How does a small protein grip a surface that mixes greasy side chains, charged ones and the edge of a β-strand? Each calls for a different partner, and any polar group taken out of water needs its hydrogen bonds replaced. That is the problem our target, a bacterial TIGR00299 family protein, poses for a 68-residue minibinder.

Here is the target: MGKETVTILETSLDDLNPLFFENLFARLFQAGALDVTLTPLLMKKQRPGYKLTVLAKKEKTNNLIRTIFAETTTFGIRIREEKRIVLERRIRKIKTRYGEIRCKVGYYQEEVMSISPEYEDCKNTAAKLKIPLKVIYEEVKVIGAGKL

And here is the starting binder: SSEAEARRRAIRRARRIADEAARNVGIDPDLLILSSVRENPDEYIIDFVYYTPAGHPIKIQVFIPKEH

Computed backbone of the complex, before any changes:
């Protein structure tokens, strides 16, 4: 059950007021976005521009189209469907040198294929120990490479 | 190897671009985490992730052309 169909919504943004991005991101996730990506674009007038890419389940597409038009100045959205394979995911507590960190562990046919730490646990641990967040991410990657 | 050096240079360039993009959209660049480095024959594809206060992932994706 690792296959699913997703919808990708893309548009270019070249004059959105920077103060509106926080609201835009919040509204996209409220409307059902699974994923939001910004890709910086080279603009001829040296004004920054972005390609906005939103990943969604099919049933959320109309809500997201409405949101993008309402919250941006774009006049057009490109839409495509893609199939993807996703790992079965489970949350596991992993012992690290910095304490226990909850991690998303991805399985394919019962084999561990990936590990990704939960952001909140990493953030809290980094703050408590006063170490950079990336140090904790690197520690989890090392443990994941040794499997578990 | 010269391939490993090229990859590291691409990551450094992508970080500079991502940091500027983050500042332009109100994201603290210190909160961007390198999450993925991929490539195709023509370019490196480098993703950085920022998590909003609500925990939602925002990616900044940078394409770096390969040299020669």
């Amino acid at each position: 059950m690792g296959k699913e169909t997703v919808t990708i919504l893309e548009t270019s943004l070249d004059d959105l007021n920077p103060l509106f991005f926080e609201n835009l991101f919040a509204r996209l996730f409220q409307a059902g976005a699974l994923d939001v990506t910004l890709t910086p674009l080279l603009m001829k007038k040296q004004r920054p521009g972005y390609k906005l890419t939103v990943l969604a389940k099919k049933e959320k597409t109309n809500n997201l189209i409405r949101t993008i038009f309402a919250e941006t100045t774009t006049f057009g959205i490109r839409i495509r469907e893609e199939k993807r394979i996703v790992l079965e995911r489970r949350i596991r507590k992993i012992k690290t040198r910095y304490g226990e960190i909850r991690c998303k562990v991805g399985y394919y046919q019962e084999e561990v294929m990936s590990i990704s730490p939960e952001y909140e646990d990493c953030k809290n641990t980094a703050a408590k120990l006063k170490i950079p967040l990336k140090v904790i991410y690197e520690e989890v990657k090392v443990i994941g490479a040794g499997k578990l | 190897s010269s391939e490993a050096e090229a990859r590291r240079r691409a990551i450094r360039r992508a970080r500079r671009i991502a940091d500027e993009a983050a500042r332009n959209v109100g994201i603290d660049p210190d909160l961007l985490i390198l999450s993925s480095v991929r490539e195709n024959p023509d370019e490196y594809i480098i993703d950085f992730v920022y998590y909003t206060p609500a925990g939602h992932p925002i990616k900044i994706q940078v394409f770096i052309p390969k040299e020669h």

Every structure and every shift in binding comes from calculation, with nothing measured. Each mutant is built on the best binder so far, which we call the baseline, and compared with it.

## Mutant 1: K59H

We begin on the binder's third strand, where K59 rests against target T37 and makes backbone hydrogen bonds with V36 and L38. K59H is predicted to boost binding and enters the baseline. Histidine keeps those contacts and adds target D35, while binder P57 gains packing on D35 and a backbone bond to V36. The compact ring may let the strands pair more fully.

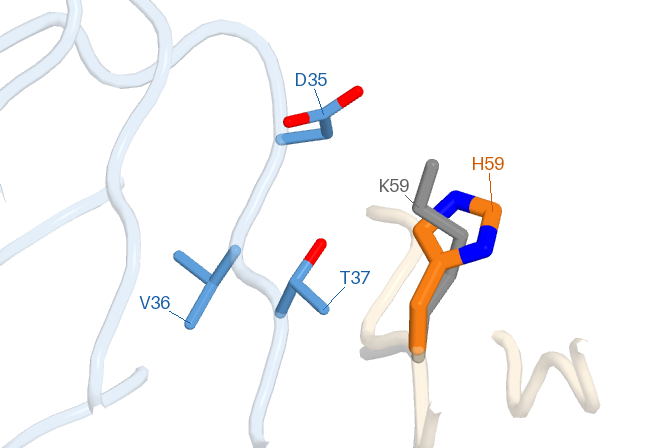
K59H beside target D35, V36 and T37, with the old side chain gray, the new orange and the target blue. The close-ups each come from a single predicted structure, whose polar contacts are dashed; only those that persist from model to model count as bonds in the text.

## Mutant 2: I17F, P53V

I17, in the binder's helix, touches target P40; loop residue P53 has no regular partner. The predicted loss is large, and the binder cannot be placed reliably. Phenylalanine may be too bulky, but either substitution could be responsible.

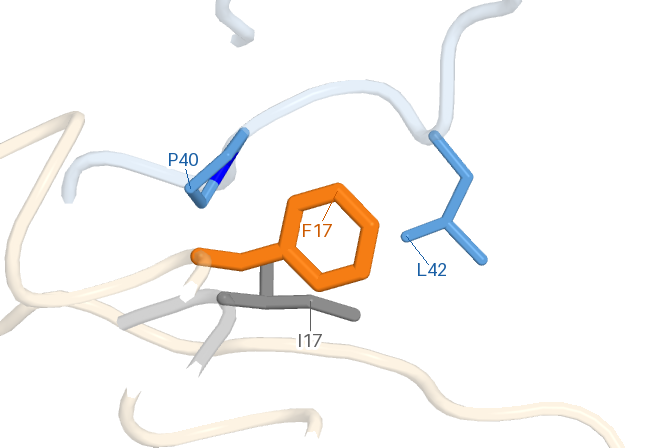
I17F with target P40 and L42.

## Mutant 3: I33L

On the binder's first strand, I33 lies against target L133 and Y137. With I33L, computed binding is essentially unchanged, so the baseline stays. Leucine, similar in size and greasiness, meets the same partners.

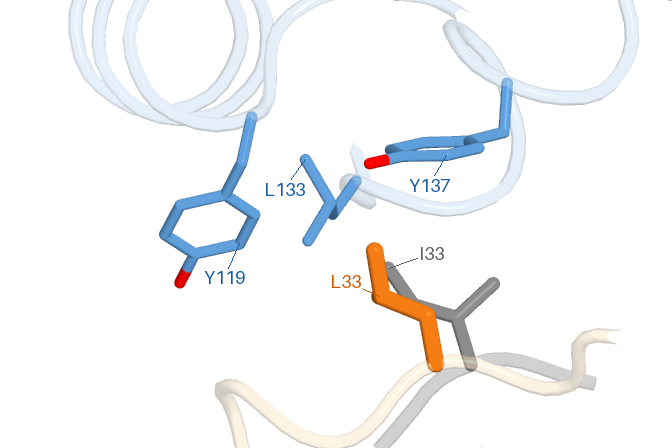
I33L with target Y119, L133 and Y137.

## Mutant 4: A21I, L34E, Q61R

Binder A21, in the helix, grazes target P40 and Y50. On the binder's strands, L34 brushes target K141 and Q61 pairs with the backbone of target L38. The calculation disfavors this combination. I21 now packs against P40 and Y50, and R61 against target T37, but binder P57 loses its recently gained contacts and I17 leaves P40. Those losses may outweigh the additions.

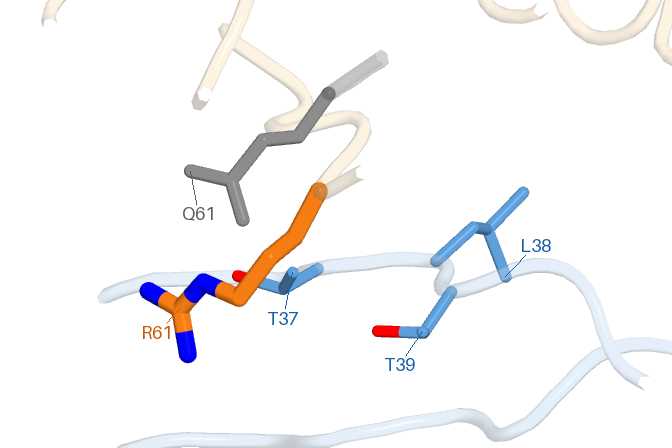
Q61R with target T37, L38 and T39.

## Mutant 5: H56K, P57L, I60L

Along the binder's third strand, H56 and P57 touch target F29, P57 also engages D35 and V36, and I60 meets target P40. Computed binding goes down sharply, leaving no dependable model of the complex. Perhaps the histidine and proline rings help shape this edge, though we cannot separate the substitutions.

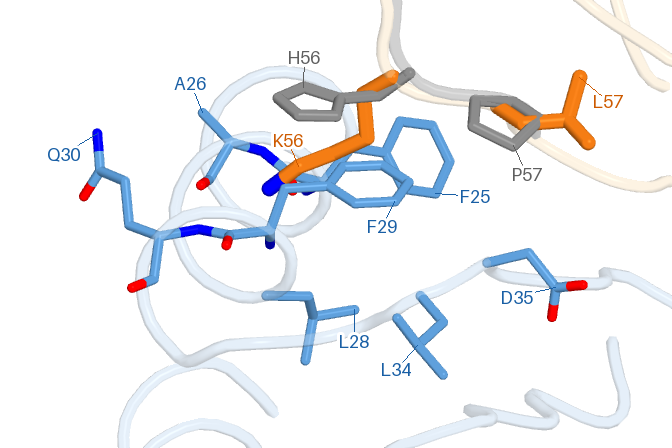
P57L and H56K, overlaid on the earlier pose, near target F25, F29 and D35.

## Mutant 6: V25Y, I33F, H56F

V25, on the binder's helix, nestles among target F21, L38 and Y50. Binder I33 touches target L133 and Y137, and binder H56 touches F29. These substitutions are predicted to diminish binding greatly. No clear binding arrangement emerges, so crowding by the larger rings is only a guess.

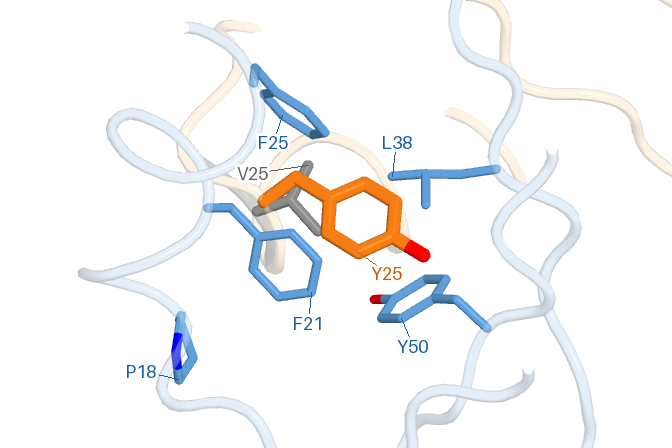
V25Y, overlaid on the earlier pose, among target F21, F25, L38 and Y50.

## Mutant 7: A21V, I33L, S35E

Binder A21 only skims target P40 and Y50, I33 sits against target L133 and Y137, and first-strand S35 scarcely reaches target K141. We get a predicted gain, and all three substitutions carry forward.

V21 packs against P40 and Y50, L33 adds target Y119 and K134, and E35 makes a backbone hydrogen bond to K141. Binder R15 and D30 form salt bridges with target E138 and K134, respectively, and binder L34 meets E138, although I17 and I60 let go of P40. The binder seems to settle against the target's helical face. Since I33L alone changed little, the gain probably needs at least one of its companions.

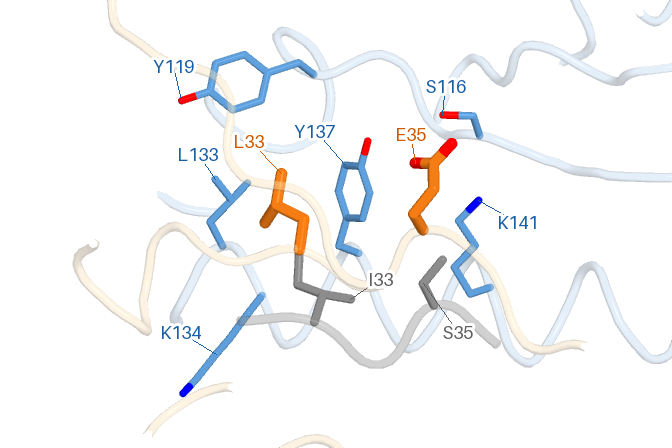
I33L and S35E with target Y119, L133, K134, Y137 and K141.

## Mutant 8: G26I

G26, in a binder loop, lightly brushes target P18. G26I brings a predicted loss. Isoleucine makes the same faint contact, so the interface offers no explanation; the loop may need backbone angles that glycine adopts more easily.

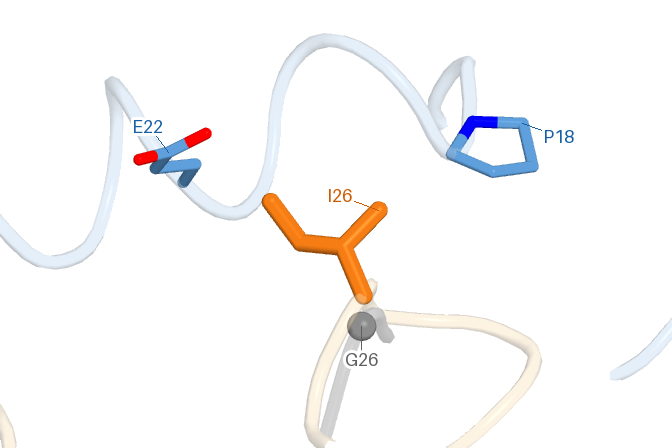
G26I with target P18 and E22.

## Mutant 9: R7Q, D30N

R7, in the binder's helix, grazes target A145, while loop residue D30 forms its salt bridge with target K134. Computed binding holds about level, and we keep the baseline. Q7 and N30 only skim those partners, suggesting that this bridge contributes little.

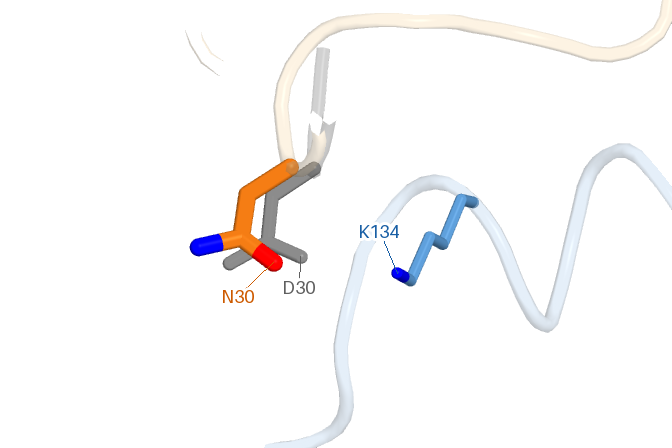
D30N with target K134.

## Mutant 10: D19L, H59N

D19, in the binder's helix, just reaches target K134; H59 packs against target D35 and T37 along the paired strands. This pair is disfavored by the calculation. L19 has no lasting contact, while N59 keeps the backbone pairing and adds hydrogen bonds to target V36 and T37. However, the D35 packing disappears, as do the salt bridges from binder R15 and D30, which may cost more than the new bonds repay.

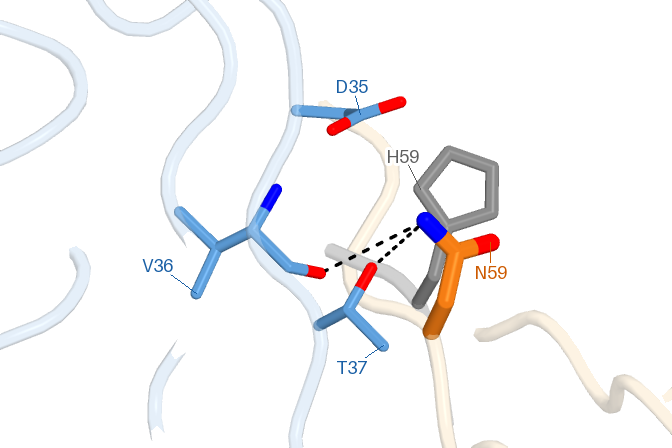
H59N with target D35, V36 and T37.

## Mutant 11: L33A, I58V, Q61G

Binder L33 fits among target Y119, L133, K134 and Y137. On the third strand, I58 covers target F25 and F29, and Q61 pairs with target L38. The result is a large predicted loss, with no trustworthy placement. Shorter side chains probably give up hydrophobic packing, and glycine may loosen the strand.

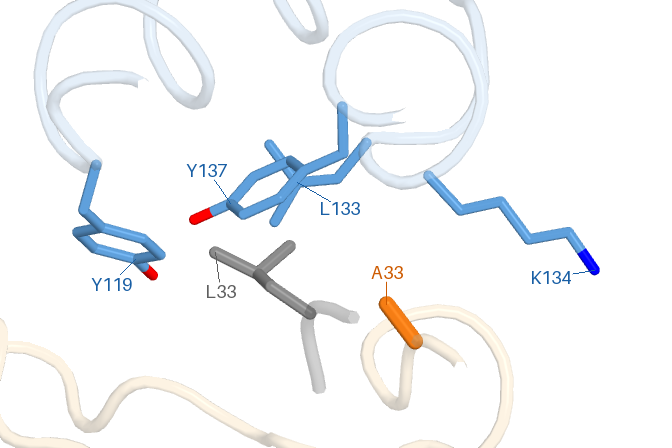
L33A with target Y119, L133, K134 and Y137.

## Mutant 12: R15N

R15, in the binder's helix, bridges to target E138 but also sits near the positive charge of K134. With R15N, computed binding goes down. Asparagine finds no steady partner, and binder D30, L33 and L34 each lose a contact. Arginine's reach and charge apparently help anchor this region despite the nearby lysine.

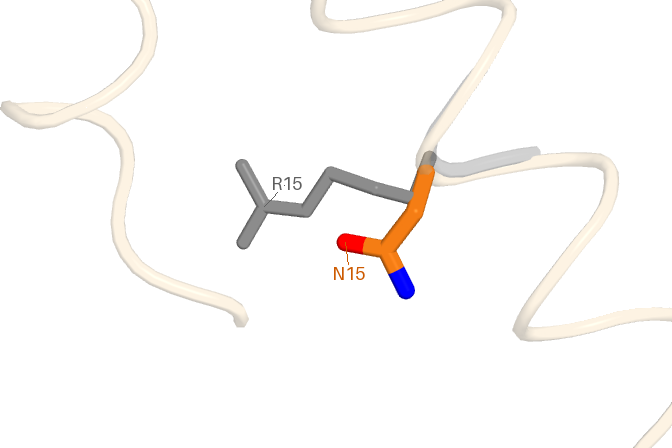
R15N, with the old binder overlaid on the new pose and no target residue close enough to draw.

## Mutant 13: R8V

Earlier in that helix, R8 makes glancing contact with target V142. R8V leaves predicted binding much the same and is not kept. Valine has no regular partner, and contacts elsewhere shuffle, so this position looks peripheral.

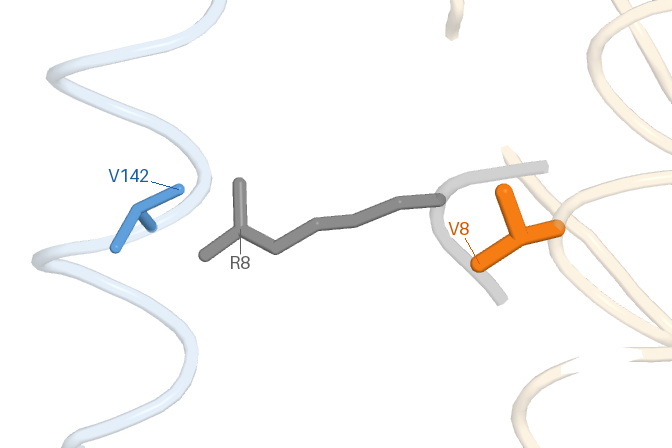
R8V with target V142.

## Mutant 14: V25M, H56E, Q61L

Binder V25 sits among target F21, L38 and Y50, H56 touches target F29, and Q61 pairs with L38. The calculation strongly disfavors this mutant. Yet M25 adds target F25, E56 still touches F29, and L61 adds target T37, while binder L34 slips off target K141. These contacts hardly explain the drop, though a negative charge against F29 could be costly.

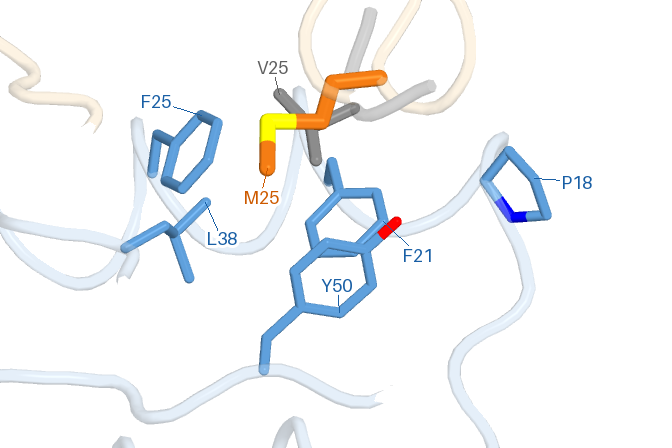
V25M with target F21, F25, L38 and Y50.

## Mutant 15: Y51F, Q61L

In this baseline, Y51 on the binder's second strand has no steady partner, and Q61 makes its backbone bond to target L38. Computed binding goes up, and both substitutions join the baseline. F51 packs against target Y119, L61 keeps the bond and adds target T37, and binder E35 gains a hydrogen bond to target Y137, although D30 loses its bridge. Less polar side chains may be easier to bury here, but neither substitution is tested alone.

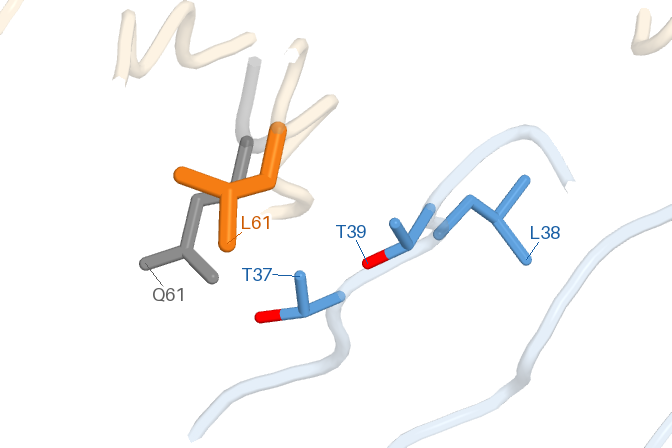
Q61L with target T37, L38 and T39.

## Mutant 16: L34W, E35M

On the binder's first strand, L34 holds target E138 through packing and a backbone hydrogen bond. E35 hydrogen-bonds to target Y137 and K141, and pairs with the lysine's charge. The predicted loss is steep, and the binder's position becomes uncertain. Methionine cannot form that salt bridge, and tryptophan may not fit.

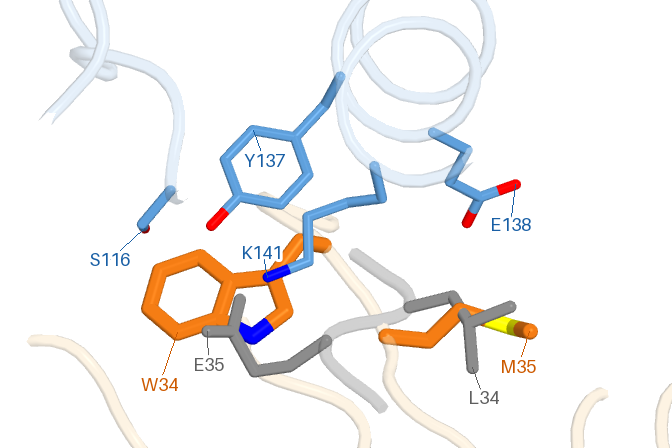
E35M and L34W, overlaid on the earlier pose, with target Y137, E138 and K141.

## What this target wants

The best design is mutant 15, carrying A21V, I33L, S35E, Y51F, K59H and Q61L: SSEAEARRRAIRRARRIADEVARNVGIDPDLLLLESVRENPDEYIIDFVYFTPAGHPIHILVFIPKEH

It is predicted to bind far better than the start, with a confidently modelled interface.

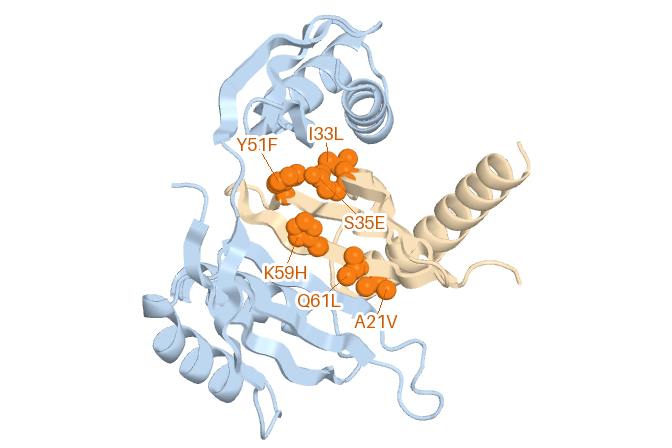
The final complex, with the target pale blue, the binder pale orange and the changed side chains as orange spheres.

The predictions favor a binder strand whose backbone pairs with target V36 and L38, presenting H59 to target D35 and T37, and L61 to T37. Around it they favor fitted, mostly hydrophobic packing: binder H56, P57 and I58 over target F29, V21 against target P40 and Y50, and V25 among target F21, F25, L38 and Y50.

On the helical face, they favor binder L33 among target Y119, L133 and Y137, with binder F51 alongside, and opposite charges facing each other: binder R15 with target E138, and binder E35 with target K141.

They argue against replacing binder G26 with a bulky residue or R15 with a short neutral one. More tentatively, because these substitutions come in groups, they disfavor large aromatics at binder positions 17, 25, 33 and 34, trimming L33 and I58, and placing a charge at position 56.